Client: The target is a DUF4440 domain-containing protein from Cytophagales.

Target sequence: MKTRSITFLLLVFISAQTIAQTVDPAIVAANKTFMQAFGQGATTMGTFYATDAQLFPPNGAVITGNTAIESFFKGAFESGIKKSTLETTSTEKAGDRIIETGQYTLAGADGNTMDTGKYIVVWKKEGSNWKLYRDIWNTSQAAK

Starting minibinder sequence: MESEEERIYERRKERMREIIRNPNSSKEDKEELYRLMRELPKRFPDEAPEVRDFLYFYQILNR

Predicted structure:
Amino acid sequence: MKTRSITFLLLVFISAQTIAQTVDPAIVAANKTFMQAFGQGATTMGTFYATDAQLFPPNGAVITGNTAIESFFKGAFESGIKKSTLETTSTEKAGDRIIETGQYTLAGADGNTMDTGKYIVVWKKEGSNWKLYRDIWNTSQAAK
Amino acid sequence: MESEEERIYERRKERMREIIRNPNSSKEDKEELYRLMRELPKRFPDEAPEVRDFLYFYQILNR
């Protein structure tokens, strides 16, 4: 009499755990302050950037130094880009830097969305403050 | 004191901003904007990176 071994094949499901990336609250707070300042037409947007920071706008040259970066944001606001919304999706420590990824929305004075996209920012400390050090972004909208 | 070259550049930069800010810019105004974007980097090569920024702002505001 053959004993029926009901071998429950223990199907070991190795689930790939999706590790939710944590976001550093200091970076989220710095971005909140940045968004508020830009939306108010602040002329001091360069102060959010490290002295030797670089900005990498789409279809443009690299912009070096926080004074030149300040002029870029002044030009954007004066041209009619009135609101920047930033949503941090991840932060990761890399030595004494923080690498942020996120999504952005740009809007004009009427509040209508003009662009949506994604960015990577490398953050650097100057003194006790986190500053943007390398900032690159591009649109997620389809080309026209 | 600003040089004559600086004054010319600044006037043309402001003209580009005027066109970009107007959502109802005419075809003629848009043609002027593209002409300025082509011509200003040739006349003012040190300012070419800034002139390219205006193309980006225009593209954002006129999607």

Consultant: Every structure and outcome here reflects a computed prediction of the interface, and none is a laboratory measurement.

Client: What does E50K do in the binder's third helix?

Consultant: Predicted binding is weaker. E50 has no steady contact with the target, and the lysine variant cannot be placed reliably, so contacts do not explain the loss. The starting design remains the current lead.

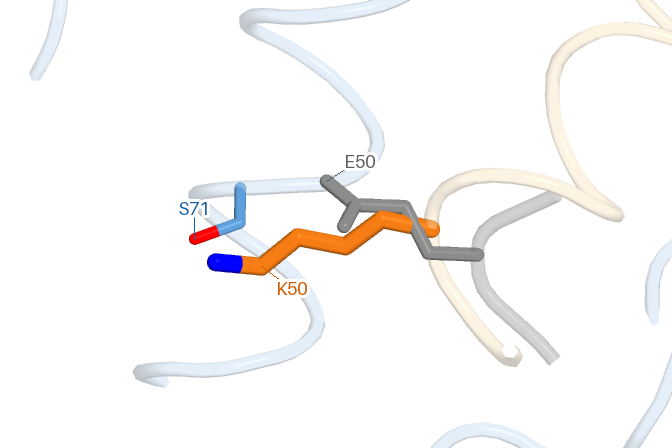
E50K near target S71, with the old side chain gray, the new one orange and the target residue blue. In every panel, a dashed line is a polar contact in that particular model; some don't hold up in repeat predictions, and the text doesn't count them.

Client: What about D53V, in the same helix?

Consultant: The modelled interface deteriorates. Binder D53 rests against target F72, while the valine variant has no dependable pose. A side chain that branches so near the backbone may fit poorly here.

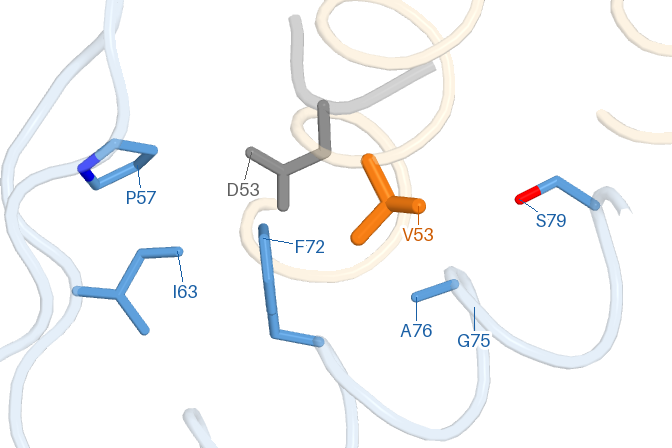
D53V with target F72, G75, A76 and nearby residues.

Client: And F57M together with L61Q?

Consultant: Predicted affinity is lower. Binder F57 covers target F72, G75, A76 and S79, and binder L61 lies against target S79, G80 and I81. The pair may disturb this hydrophobic packing, but the new pose is uncertain and neither substitution can be blamed alone.

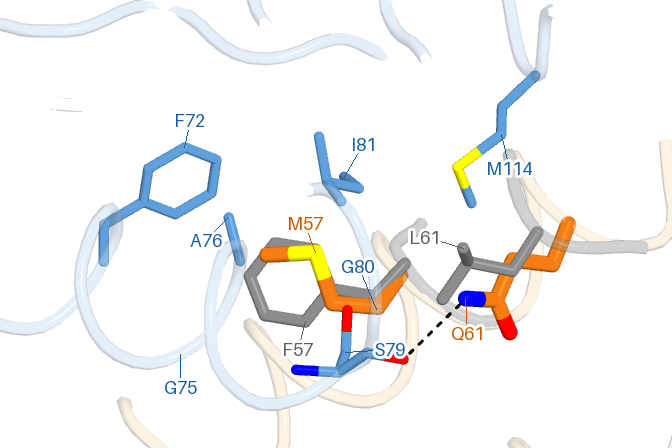
F57M and L61Q with target residues including F72, S79 and I81.

Client: How does I60N fare?

Consultant: Predicted binding is far weaker. From the third helix, binder I60 contacts target I81, L106 and D115. The variant's placement is unclear, but a polar amide is probably a poor partner for the greasy side chains of I81 and L106.

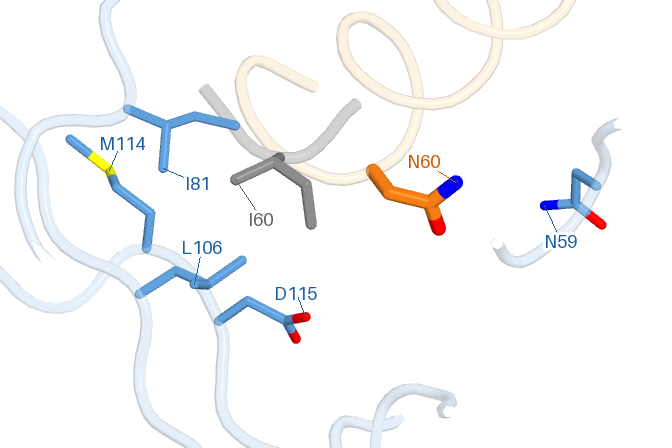
I60N laid onto the earlier pose, near target I81, L106, M114 and D115.

Client: What happens with I20V, in the first helix?

Consultant: This step lowers predicted affinity. Binder I20 touches target S79. Valine is one carbon smaller and may reach it less well, though there is no trustworthy pose to confirm that.

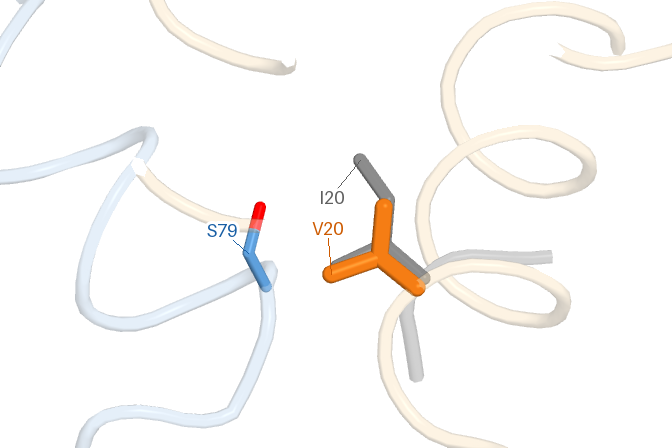
I20V beside target S79.

Client: Suppose I20V comes with F57V?

Consultant: The modelled interface deteriorates, so the starting design is still the current lead. Both original side chains meet target S79, and both shrink. With the new arrangement unresolved and I20V unfavorable by itself, this says little about F57V.

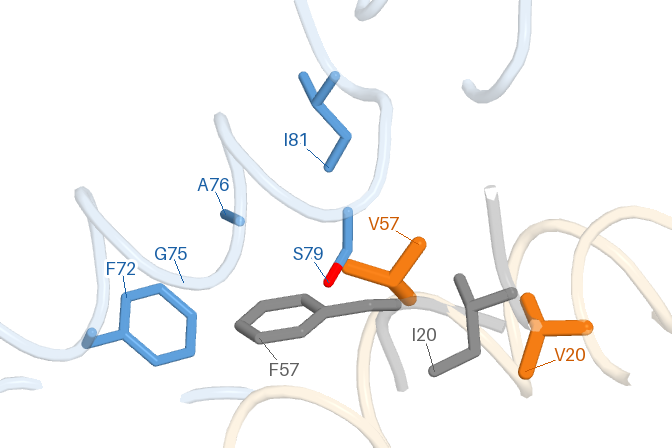
I20V and F57V with target F72, G75, A76, S79 and I81.

Client: What does R17L do?

Consultant: Predicted binding is far stronger, and this becomes the current lead. In the first helix, binder R17 forms a salt bridge with target E78. Leucine gives that up but lies against both E78 and S79. Binder F57 also gains target I81 and binder I60 gains target M114, while binder R21 loses its packing against S79. A compact nonpolar side chain seems to seat the binder better on this target helix.

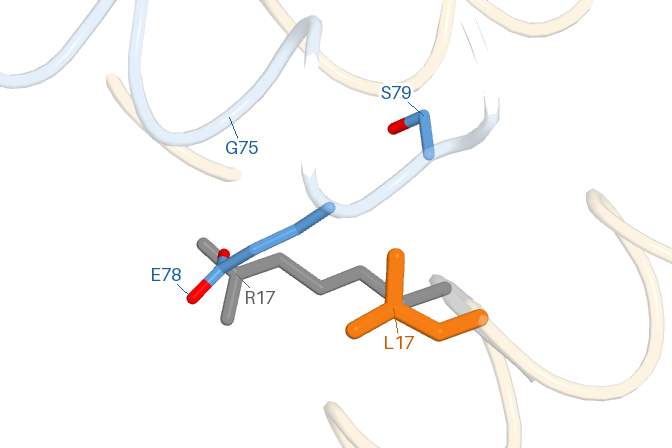
R17L beside target G75, E78 and S79.

Client: With L17 in place, what about P49A?

Consultant: The modelled interface improves, and A49 is carried forward. Neither residue makes steady contact with the target, so contacts offer no explanation. Alanine may simply suit the local backbone of the third helix better than rigid proline.

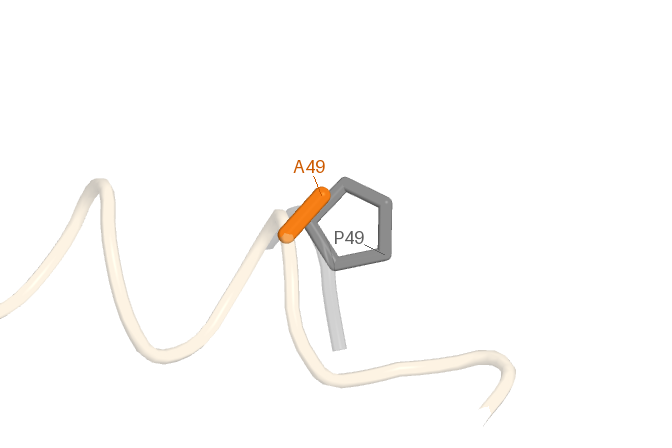
P49A, with no target residue close enough to draw.

Client: And L61A?

Consultant: Predicted affinity drops, so leucine stays. Binder L61 contacts target S79, G80 and I81, whereas alanine only grazes target M114. Binder F54, F57 and I60 also lose target G75, I81 and L106, respectively, suggesting that leucine's bulk supports the neighboring packing.

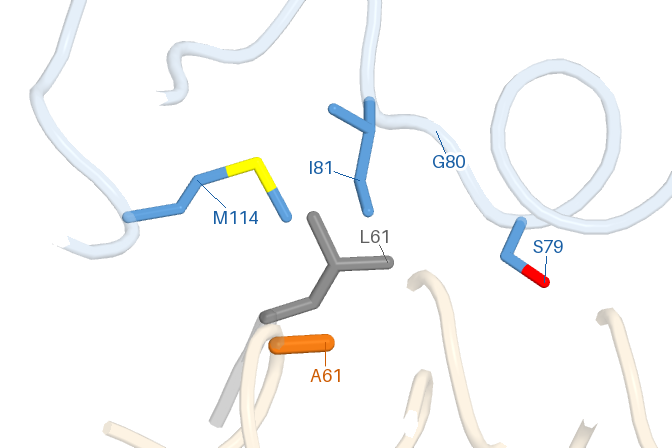
L61A with target S79, G80, I81 and M114.

Client: What comes of reversing a charge with R52E?

Consultant: The modelled interface deteriorates sharply, and the current lead stands. Binder R52, in the third helix, only brushes target A61, and glutamate finds no steady partner. Binder L61 gains target M114, but binder L17 loses target S79, binder I60 loses target L106, and binder R63 loses its hydrogen bond to target Q141. A negative charge may sit badly near the target loop's backbone carbonyls and unsettle the wider fit.

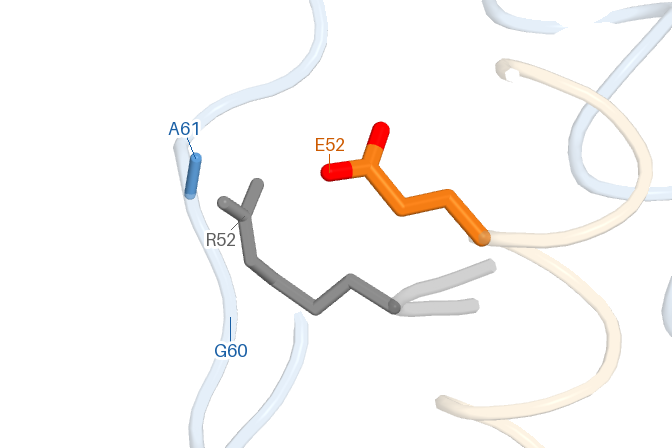
R52E near target G60 and A61.

Client: How about E50K combined with D53G?

Consultant: Predicted binding is stronger, and both join the current lead. Binder E50 by now sits near the like charge of target E78; lysine makes a salt bridge there and lies along target S71, K74 and G75. Where binder D53 leans on target F72, glycine only skims the surface. The pose shifts: binder R52 gains a hydrogen bond to the backbone of target P58, while binder F57 leaves target F72 and G75.

Since E50K alone is unfavorable in the starting design, glycine may make room for this arrangement. The background has changed too, however, so the credit cannot be assigned.

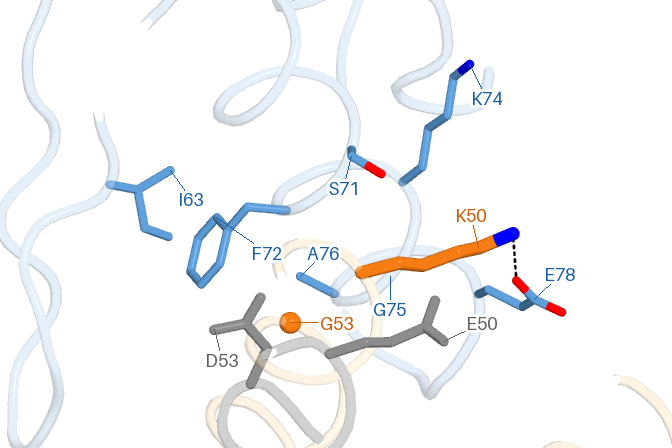
E50K and D53G with target residues including S71, F72, K74, G75 and E78.

Client: What follows from M37A with F57V?

Consultant: Predicted affinity is higher, and both are kept. Binder position 37, in the second helix, has no steady target contact either way. Binder F57 touches target S79, G80, I81 and M114, while valine nestles against A76, S79 and I81. Binder I20 regains target S79 and binder I60 regains target I81. The smaller side chain may suit the shifted pose, although this step does not separate it from M37A.

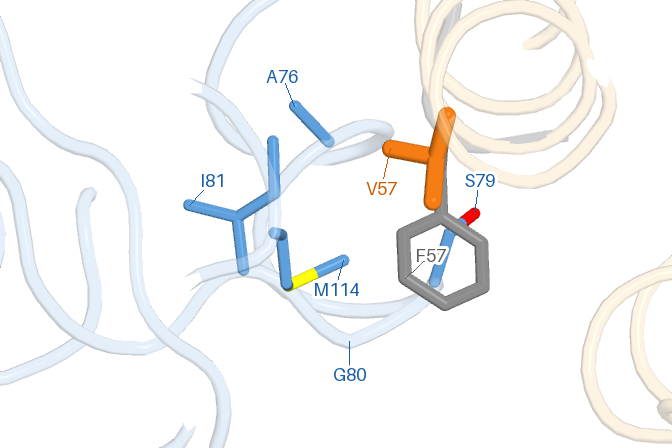
F57V with target A76, S79, G80, I81 and M114.

Client: What about K50A with R52Q?

Consultant: Predicted binding is about the same, and the current lead is retained. Alanine gives up the salt bridge to target E78 and keeps only S71. Binder R52 hydrogen-bonds to the backbone of target P58 and N59; glutamine bonds to the backbone of target A61 instead, keeping target F72 and adding I63. One way of holding this loop apparently stands in for another.

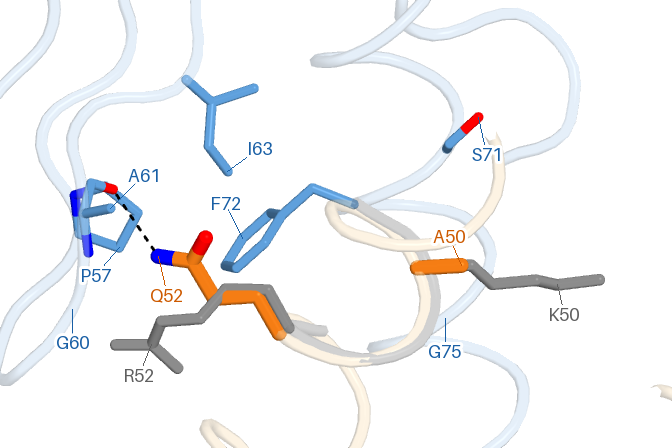
K50A and R52Q with target residues including A61, I63, S71 and F72.

Client: And two aromatics, R52W and L61Y?

Consultant: Predicted affinity is much lower, so neither is kept. Tryptophan spreads over target G60, A61, I63 and F72 but lacks arginine's backbone hydrogen bonds. Tyrosine touches target M114, as leucine does. Binder D46 gains hydrogen bonds to target T67 and A68, yet binder L17 and I20 lose target S79, and binder K13 loses its salt bridge to target E78. The added bulk may pry the first helix away, though either substitution could be responsible.

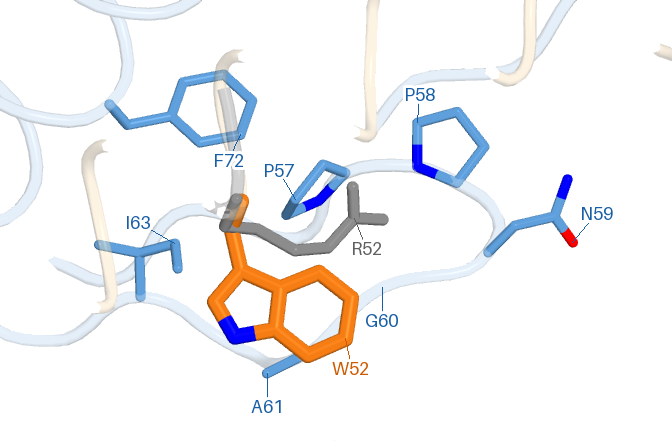
R52W with target P57 through A61, I63 and F72.

Client: What does R21E do?

Consultant: It makes predicted binding far weaker, and arginine stays. From the first helix, binder R21 hydrogen-bonds to the backbone of target E78, while glutamate makes no steady contact. Binder K13 again loses its salt bridge, and binder L17 and I20 lose target S79. Glutamate cannot donate that hydrogen bond and is probably repelled by E78.

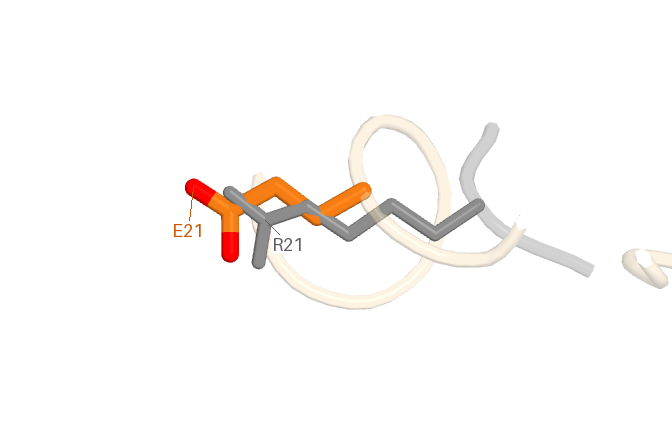
R21E with the old binder laid onto the new pose and no target residue close enough to draw.

Client: How does K50L with R52Q compare?

Consultant: The modelled interface is about as good as before, so the current lead holds. Of lysine's partners, leucine keeps only target S71, and glutamine again trades the backbone of target P58 and N59 for that of A61. Extra hydrophobic bulk at binder position 50 seems to offer little.

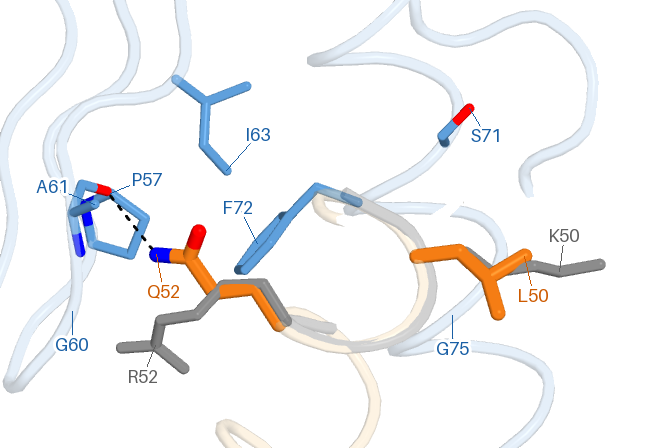
K50L and R52Q with target residues including A61, I63, S71 and F72.

Client: What happens with L17A?

Consultant: Predicted binding weakens, and leucine is retained. Binder L17 rests on target S79, whereas alanine scarcely reaches target E78. Binder F54 picks up both of those residues, apparently without compensating. This suggests that leucine contributes packing of its own, beyond removing the original arginine.

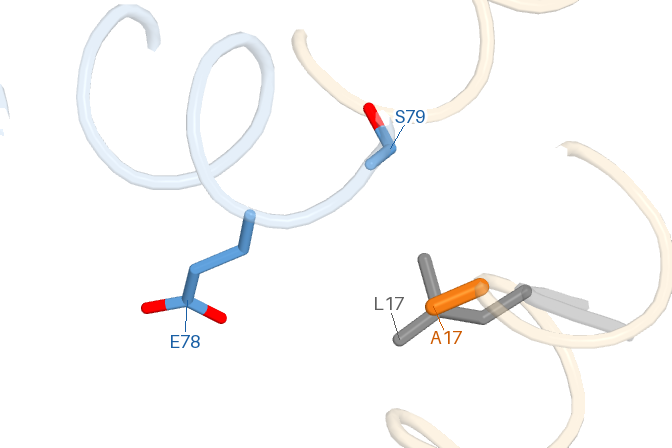
L17A beside target E78 and S79.

Client: And K50T by itself?

Consultant: Predicted affinity is essentially unchanged, and the substitution is not adopted. Threonine replaces lysine's packing and salt bridge with glancing contacts to target S71, F72, G75 and E78. That salt bridge therefore looks dispensable in this design.

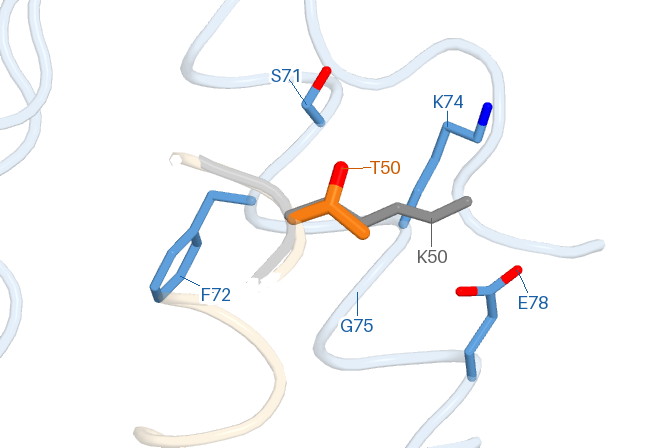
K50T with target S71, F72, K74, G75 and E78.

Client: What about R12K with N24S?

Consultant: Predicted binding stays roughly level, and neither is carried forward. Binder position 12 is in the first helix and position 24 in a loop. Neither has a steady target contact before or after, which fits the outcome.

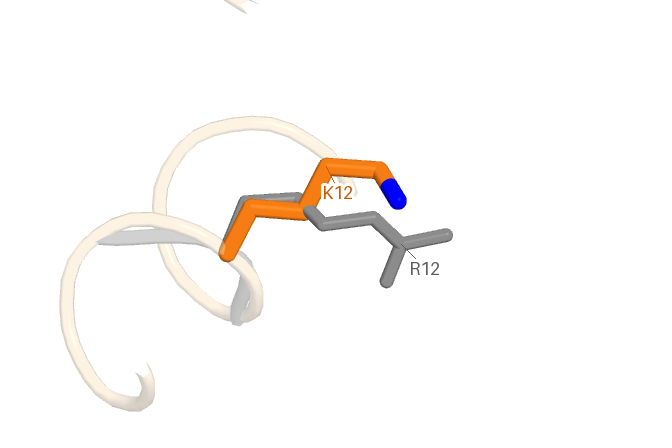
R12K, with no target residue close enough to draw.

Client: Which design is best overall?

Consultant: The one carrying R17L, M37A, P49A, E50K, D53G and F57V. Its predicted binding is far stronger than the starting design's, and its interface is modelled with confidence.

Final sequence: MESEEERIYERRKERMLEIIRNPNSSKEDKEELYRLARELPKRFPDEAAKVRGFLYVYQILNR

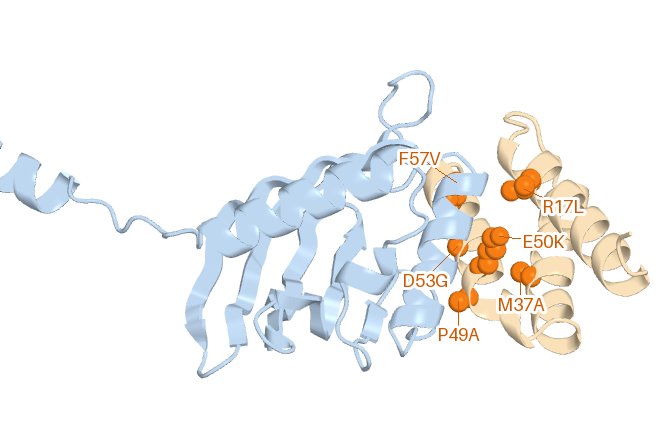
The final complex, with the target pale blue, the binder pale orange and side chains that differ from the start as orange spheres.

Client: So what does this target want from a binder?

Consultant: The predictions favor two binder helices working together. On the first, they favor leucine at 17 and isoleucine at 20 against target S79, with positive residues around target E78: binder R21 for its backbone and K13 for its side chain.

On the third helix, they favor a hydrophobic face, with binder V57 against target A76, S79 and I81, binder I60 against target I81 and M114, and binder L61 against M114. Binder Y56 lies among target P58, F72, I81, L106 and W137, hydrogen-bonding to the last, and just past the helix binder R63 bonds to target Q141, though no step tests either. Binder position 52 appears to want a hydrogen-bond donor for the target's loop backbone, such as arginine or glutamine. Alanine is favored at 49, while glycine at 53 and valine at 57 are supported only in combination with other substitutions. Position 50 tolerates several side chains in the final pose.

The predictions disfavor negative charge at binder positions 21 and 52, a polar residue such as asparagine at 60, valine at 53, trimming 17, 20 or 61, and large aromatics at 52 and 61 together.